The starting design is an antibody Fv modelled against a nucleotidyltransferase from Oscillospiraceae, with loops from its heavy chain (HC) and light chain (LC) gathered around a mostly helical surface.

Target: MSVYTTNEIADKVRPIAEAYGIDKVYLFGSYARGEATENSDIDFYVEFSKPLGLRYCSFFSDIEESVGKSVDIITKDGLYNPVTLSMNEPLIKRILEERKCIYE

Starting design: VH: QVQLVQSGAEVKKPGASVKVSCKASGYTYTGYGFGWFRQAPGQGLEWIGDIFPNFGIINYNEIFKGKATMTADTSTNTAYMELSSLRSEDTAVYYCSRAEGRKGLAYWGQGTLVTVSS VL: DIQMTQRPDSLSASVGDRVTMSCKSSQSLLYELYDKNALTWYQQKPGQPPKLLIYWASTRASGVPDRFSGSGSGTDFTFTISSLQPEDIATYYCQNVLGATITFGQGTKVEIK

A model of the two together, with the target as the first chain:
């Protein structure tokens, strides 16, 4: 199991997303493009319906443990933060072009 | 081992601002968040807010919105909390803290006493 | 927000006494993914930052003496010191780990008679 399919990732993420009350989870990056290798991180874009407080740390840990690979998690709040928004515009465009919804 | 080291005590006049720093050292795997709290003399712990620099998330206690500003420098693993328009009731020990995985707030800075007096 | 209420506000006991205090949350702290309650207890000695003692309601952190224990589930939790020692003079706080806001109980101050 060196490179997951989208459906395999979705199955691992679903119980965690439900437990945390996550609004939506998308893949982006190499997994979304079909270019992932054994050493690729799994890139997630996540929309929260509510702030998680300290549970942001446990959410990251649970996702990473479930997939058994390094993950990168980009959040809606982080991506659209007014302070960094202009610096994030290229990343926003890439996510919108690449993203595949794996949970909602 | 993880340590949080805060900046030194401050004495301020009403109306001034103060900026407290909190530098993390040791293992910083999560790098995901610093919580800020204060404790007035003889009082309990009051949550000011938390900042998760890698997620770009900043949460304030509603009563501190507009008064507290939290920032972070991920290159130096340092968080900052600035209070503006200080009043005497802002006299307190200010703490930074970080969670350990799923346990809660396992790491605490030593505290920074901020005294506001005329 | 999940509010945390501790009782009593303070207590006074003799060395060797069993000391018990309660913490109630406004919502269940059951973390269904782990089937455990996300409730953490801290000790704060005068002039010191809080120290994490118990997490998951009943699990002692590394290095915490056996006389400290936690129990309870849902919304009702208990912290116990089985045999109070002089060095246990402190204020004890409970904290929820589920809520969007970080909330502590108001604390229970423990003193020696």

Binder residues carry HC or LC and are numbered sequentially along each chain; unprefixed residues are the target's. The centre of the site runs from Leu54 to Asp62. HC Tyr29, HC Tyr32 and HC Phe55 lie against Phe60, while HC Leu105 and LC Ile102 meet Leu54. HC Arg102 forms salt bridges with Asp62 and Glu65, and LC Tyr31 and LC Tyr34 also hydrogen-bond to Asp62.

All structures and changes in binding described here are computed, not measured. Each mutant is made from, and compared with, the best design so far, called the template.

What does HC Leu105→Met do to the complex?

Prediction: It is predicted to destabilize it. The leucine in CDR-H3 rests against Leu54, and the mutant cannot be placed on the target with confidence. Methionine is also hydrophobic, but its flexible, unbranched chain may fit less snugly.

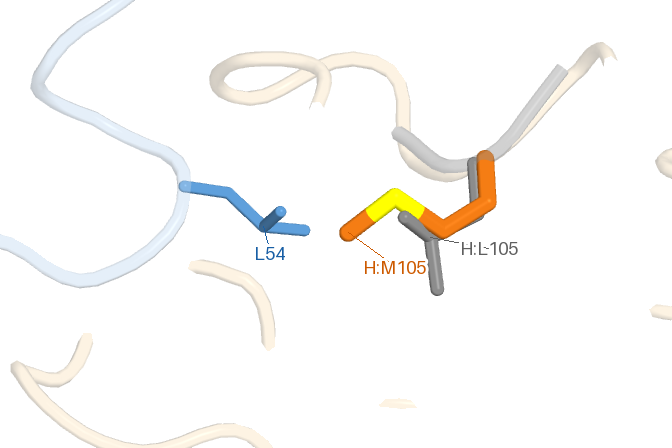
HC Leu105→Met is overlaid on the template's pose beside Leu54, with the old side chain gray, the new one orange and target residues blue. In every panel, a dashed line is a polar contact in that particular model; the description keeps to bonds found in a majority of the models.

How does HC Gly104→Thr fare?

Prediction: Predicted affinity decreases. This CDR-H3 glycine has no consistent target contact, and the mutant's pose is uncertain, so contacts offer no explanation. The loop may need a backbone shape that a β-branched residue resists.

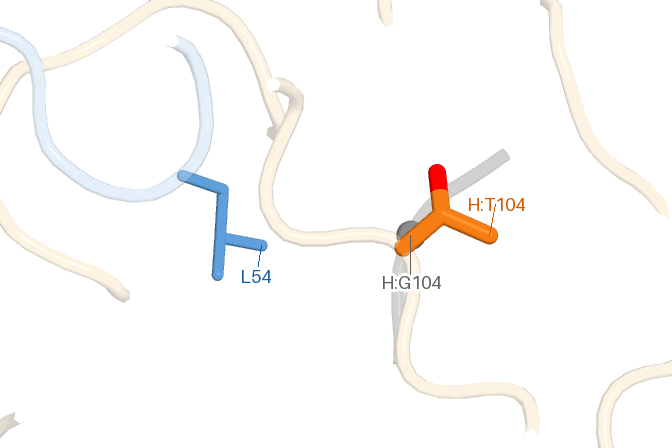
HC Gly104→Thr is overlaid on the template's pose near Leu54.

What follows from HC Gly56→Thr/HC Leu105→Trp/LC Leu98→Ile?

Prediction: The mutant is a poorer predicted binder, with no reliable pose. In the template, HC Gly56 grazes Asp77, Gly78 and Asn81, HC Leu105 meets Leu54, and LC Leu98 lies against Arg55 with a backbone hydrogen bond. Added bulk or altered branching could disturb any of these.

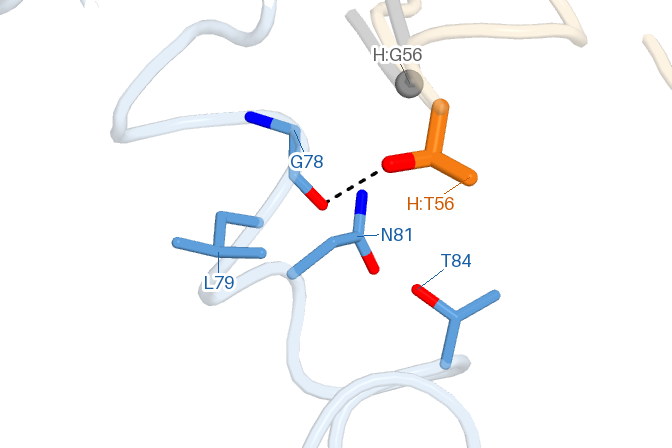
HC Gly56→Thr is shown with Gly78, Leu79, Asn81 and Thr84.

What is the effect of HC Phe52→Val/HC Phe55→Tyr/HC Gly101→Tyr?

Prediction: The combination is expected to reduce affinity, and its placement is doubtful. The CDR-H2 phenylalanines flank Tyr56, with HC Phe55 also covering Phe60, Ile73 and Thr75. Valine offers less surface and tyrosine adds a polar hydroxyl, while a ring at HC 101 may crowd Cys57 and Ser58, which glycine only brushes.

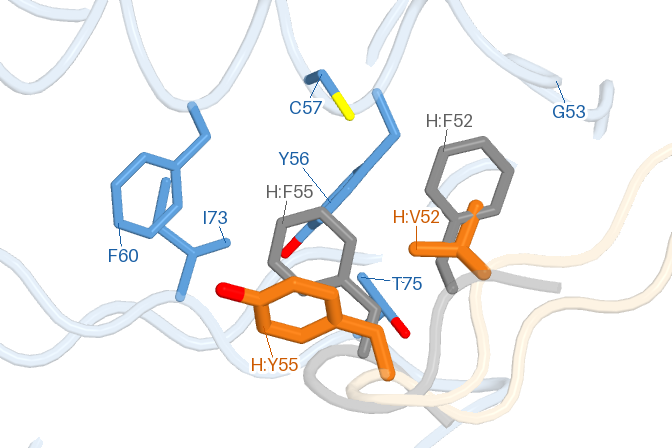
HC Phe55→Tyr and HC Phe52→Val are shown with Gly53, Tyr56, Cys57, Phe60, Ile73 and Thr75.

How does the complex respond to HC Tyr32→Arg?

Prediction: Predicted affinity decreases, and no dependable pose emerges. The CDR-H1 tyrosine sits against Cys57 and Phe60, a largely nonpolar patch that probably suits a ring better than a charge.

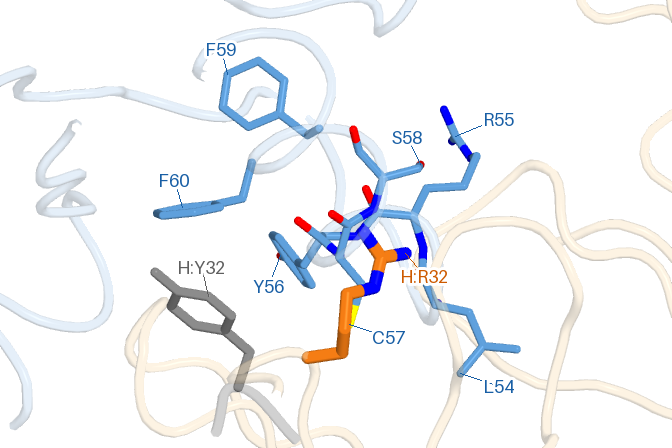
HC Tyr32→Arg is overlaid on the template's pose beside target residues Leu54 through Phe60.

What happens with HC Ile57→Leu/LC Tyr31→Phe/LC Tyr34→His?

Prediction: Predicted affinity increases greatly, and this mutant becomes the template. HC Leu57 keeps isoleucine's contacts with Tyr56 and Thr75 and also reaches Phe48 and Asp77. In CDR-L1, LC Phe31 gives up hydrogen bonds to Tyr20 and Asp62 but lies against both Ala19 and Tyr20. LC His34 preserves the hydrogen bond to Asp62 with a smaller ring, and HC Arg102 now touches Ser61. Broader nonpolar contact may outweigh the lost bonds, though no substitution can be credited alone.

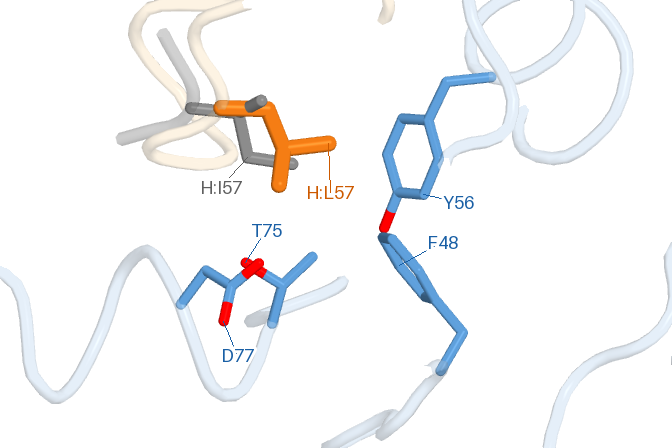
HC Ile57→Leu is shown with Phe48, Tyr56, Thr75 and Asp77.

What difference does LC Leu30→Tyr make?

Prediction: Predicted affinity is essentially unchanged, so the template stays. Neither side chain in this CDR-L1 position engages the target consistently. LC Val97 loses contact with Leu54, at no evident cost.

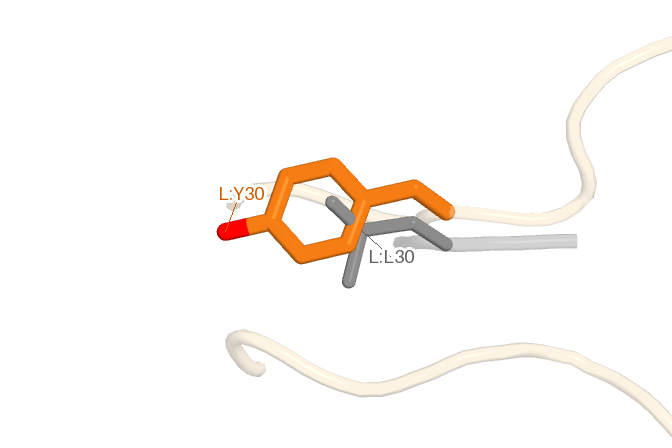
LC Leu30→Tyr is shown, with no target residue near enough to draw.

How does HC Gly31→Pro/LC Phe31→Leu/LC His34→Asn compare?

Prediction: It is a much poorer predicted binder and cannot be positioned reliably. Proline restricts the CDR-H1 backbone where glycine skims Cys57 and Phe60. Leucine removes the ring lying on Ala19 and Tyr20, and asparagine may not reproduce histidine's bond to Asp62. Any of these could contribute.

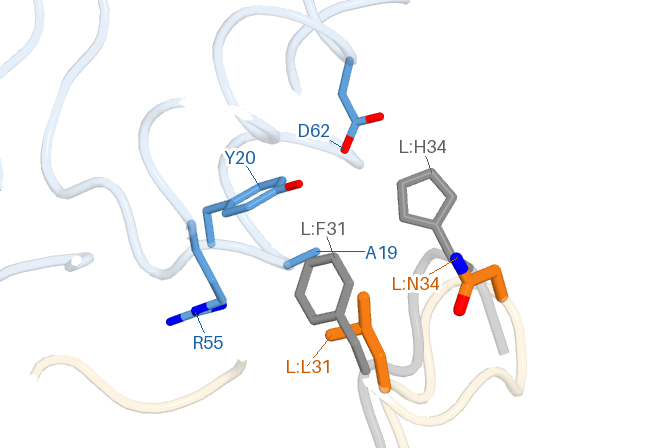
LC Phe31→Leu and LC His34→Asn are overlaid on the template's pose beside Ala19, Tyr20, Arg55 and Asp62.

What comes of LC Leu33→Val?

Prediction: This substitution is expected to reduce affinity. Leucine in CDR-L1 reaches Ile16 and Ala19 on a target helix, whereas the shorter valine touches Ala19 and Tyr20. LC Phe31 also loses Ala19, and LC Leu98 no longer nestles against Arg55. Leucine's reach seems to help seat the light chain.

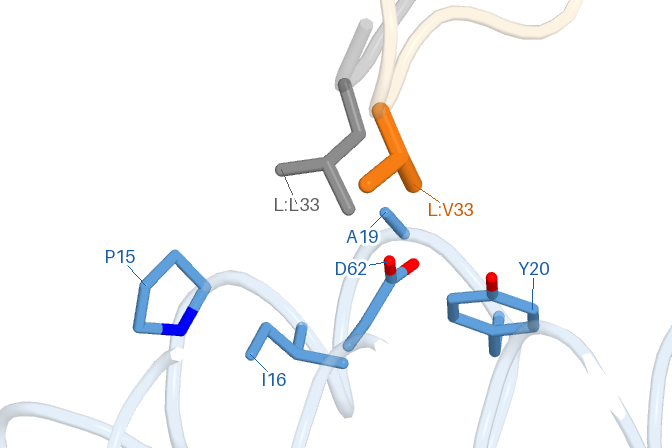
LC Leu33→Val is shown with Pro15, Ile16, Ala19, Tyr20 and Asp62.

What does HC Gly33→Tyr/HC Asn54→Asp/LC Phe31→His do?

Prediction: It is predicted to destabilize the complex. HC Tyr33 presses against Leu54 and Cys57, where glycine only grazed Cys57, and HC Asp54 loses asparagine's faint contact with Ile73. LC His31 hydrogen-bonds to Tyr20 but leaves Ala19. LC Leu33 gains Asp62, yet HC Tyr29, HC Phe52 and LC Leu98 lose packing against Phe60, Leu54 and Arg55, respectively. The new contacts may come at the expense of established ones.

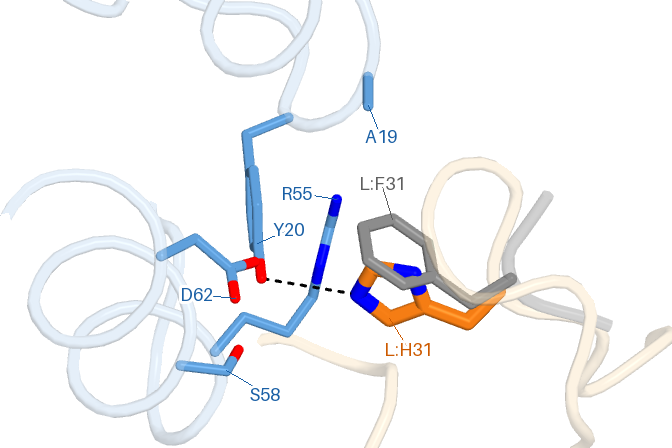
LC Phe31→His is shown with Ala19, Tyr20, Arg55, Ser58 and Asp62.

What is expected of HC Leu57→Phe/HC Arg102→Gln/LC Phe31→Tyr?

Prediction: Predicted affinity decreases sharply. HC Phe57 retains Phe48 and Asp77 but loses Tyr56 and Thr75. Neutral HC Gln102 hydrogen-bonds to Asp62, replacing salt bridges to Asp62 and Glu65. LC Tyr31 regains its bonds to Tyr20 and Asp62 but leaves Ala19. Among other shifts, HC Phe55 gains a backbone bond to Gly78 and loses Phe60. Lost charge pairing and poorer central packing are plausible causes, but cannot be separated.

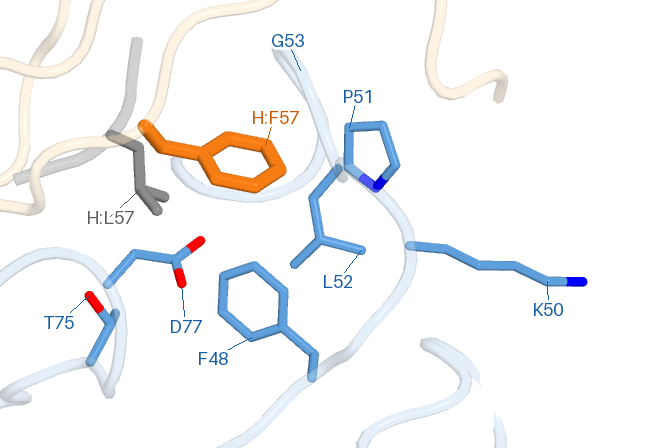
HC Leu57→Phe is shown with Phe48, Pro51, Leu52, Thr75 and Asp77.

How does HC Glu100→Asp/HC Gly101→Leu/LC Gln95→Tyr fare?

Prediction: The mutant is expected to reduce affinity greatly. HC Gly101 forms a backbone-to-backbone hydrogen bond with Ser58; leucine loses it and merely brushes Cys57, Ser58 and Ser61. The other substitutions remove faint contacts, HC Glu100's with Cys57 and LC Gln95's with Leu54. HC Arg102 stops packing against Ser58, though it gains a bond to Ser61. A side chain at HC 101 may hold CDR-H3 off the helix.

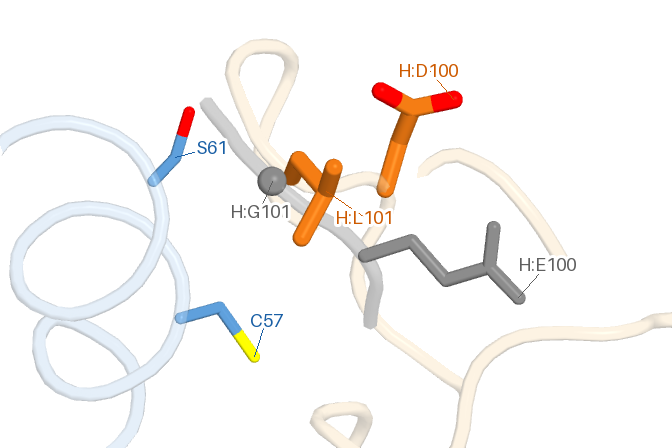
HC Gly101→Leu and HC Glu100→Asp are shown with Cys57 and Ser61.

What follows from HC Phe52→Leu/LC Lys36→Glu/LC Gly99→Ser?

Prediction: Predicted affinity increases, making this the new template. HC Phe52, by now against Gly53, Leu54 and Cys57, gives way to a leucine touching Leu54 and Tyr56. HC Asp50 settles against Gly53 and Leu54, and LC Leu33 reaches Pro15, although HC Arg102 loses Ser61 and its Glu65 salt bridge. LC 36 has no stable contact with either charge, and LC Ser99 only grazes Arg55, where glycine grazed Leu52 and Gly53. Repacking around Leu54 may help, but no substitution is isolated.

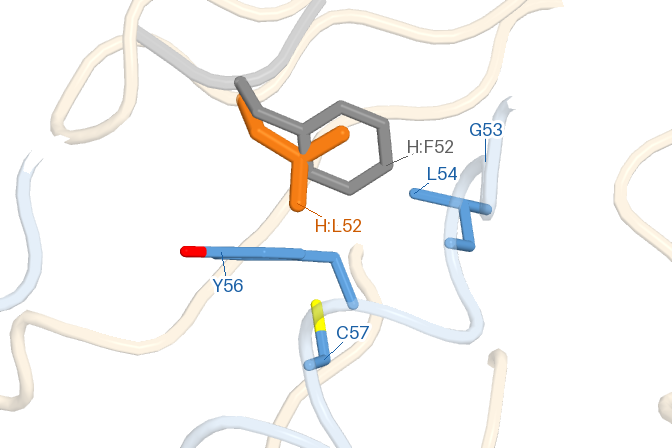
HC Phe52→Leu is shown with Gly53, Leu54, Tyr56 and Cys57.

What is the effect of HC Ala106→Gln?

Prediction: The substitution is predicted to stabilize the complex and is carried into the template. Neither residue holds a contact with the target, so the interface does not explain the gain. An indirect effect on CDR-H3 is possible.

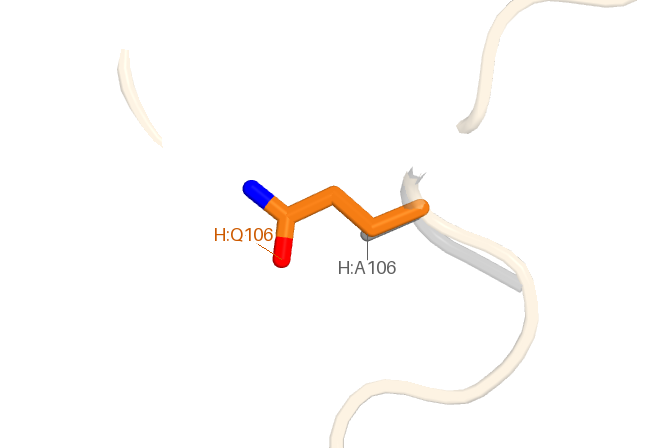
HC Ala106→Gln is shown, with no target residue within drawing range.

How does the complex respond to HC Gly35→Trp/HC Ala99→Phe/LC Ser99→Asp?

Prediction: It is predicted to be strongly destabilized. Both new rings contact Leu54 and Cys57, where the small residues reached only Leu54. LC Asp99 merely brushes Leu52 and Arg55. LC Phe31 gains Arg55 and LC Ile102 gains Leu54, but HC Asp50 and HC Leu52 both lose Leu54. The rings may overfill this space and displace CDR-H2.

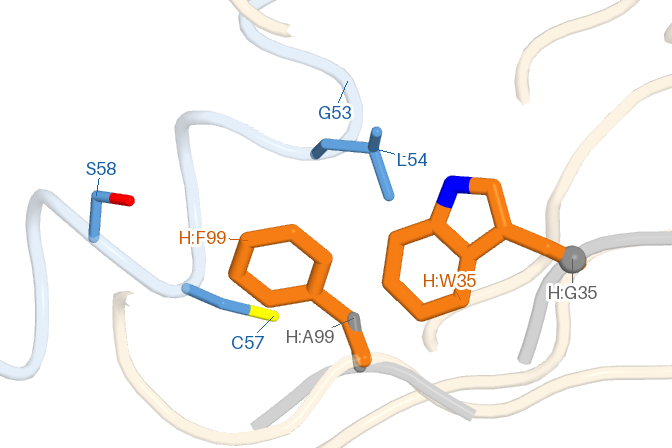
HC Ala99→Phe and HC Gly35→Trp are shown with Gly53, Leu54, Cys57 and Ser58.

What does HC Phe34→Pro do?

Prediction: Predicted affinity decreases steeply. The CDR-H1 phenylalanine has only marginal contact with Leu54, and proline has none that persists. Yet HC Tyr29 loses Phe60 and its hydrogen bond to Glu64, and HC Gly101 loses its bond to Ser58. The phenylalanine probably supports the loops from within, a role proline cannot fill without the ring or a backbone NH.

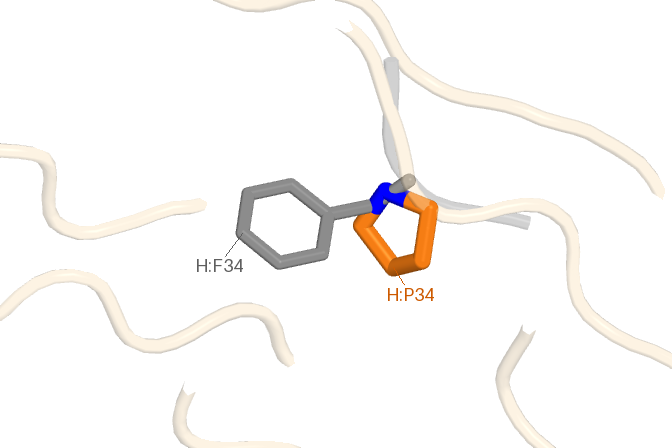
HC Phe34→Pro is shown, with no target residue close enough to include.

The best design overall carries HC Phe52→Leu/HC Ile57→Leu/HC Ala106→Gln and LC Tyr31→Phe/LC Tyr34→His/LC Lys36→Glu/LC Gly99→Ser. It is a far better predicted binder than the starting design, and its interface is modelled with confidence.

Final design: VH: QVQLVQSGAEVKKPGASVKVSCKASGYTYTGYGFGWFRQAPGQGLEWIGDILPNFGLINYNEIFKGKATMTADTSTNTAYMELSSLRSEDTAVYYCSRAEGRKGLQYWGQGTLVTVSS VL: DIQMTQRPDSLSASVGDRVTMSCKSSQSLLFELHDENALTWYQQKPGQPPKLLIYWASTRASGVPDRFSGSGSGTDFTFTISSLQPEDIATYYCQNVLSATITFGQGTKVEIK

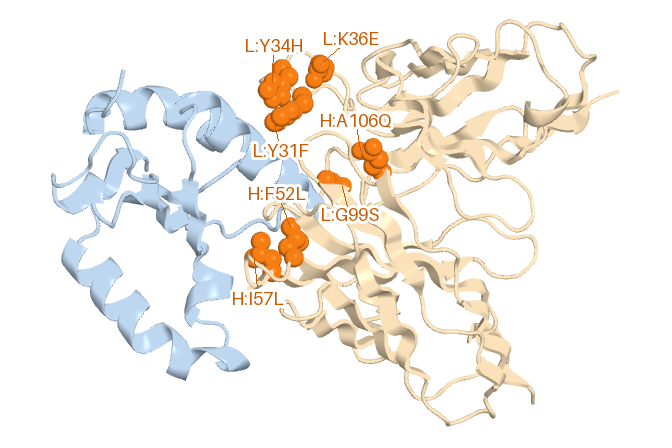
The final complex has the target in pale blue, the binder in pale orange and side chains that differ from the start as orange spheres.

For this target, the predictions favor close nonpolar packing supported by a few polar anchors. Leucines at HC 52 and HC 57 cover Leu54, Tyr56 and Phe48, while the rings of HC Tyr29 and HC Phe55 cover Phe60. LC Phe31 and LC Leu33 supply a ring and a long aliphatic chain for the helix spanning Pro15 to Tyr20. Asp62 is met by a positive charge at HC 102 and a hydrogen-bonding histidine at LC 34. Backbone bonds link HC Gly101 to Ser58, HC Phe55 to Thr75 and LC Leu98 to Arg55. Several of these preferences rest on combined substitutions and remain tentative.

Single substitutions support glutamine at HC 106 and argue against shortening LC Leu33, putting arginine at HC 32 or proline at HC 34, and replacing HC Gly104 with threonine or HC Leu105 with methionine. The predictions also favor keeping HC 33, 35, 99 and 101 small: every mutant that adds bulk there, facing Leu54, Cys57 and Ser58, is a poorer predicted binder, even when it makes new contacts.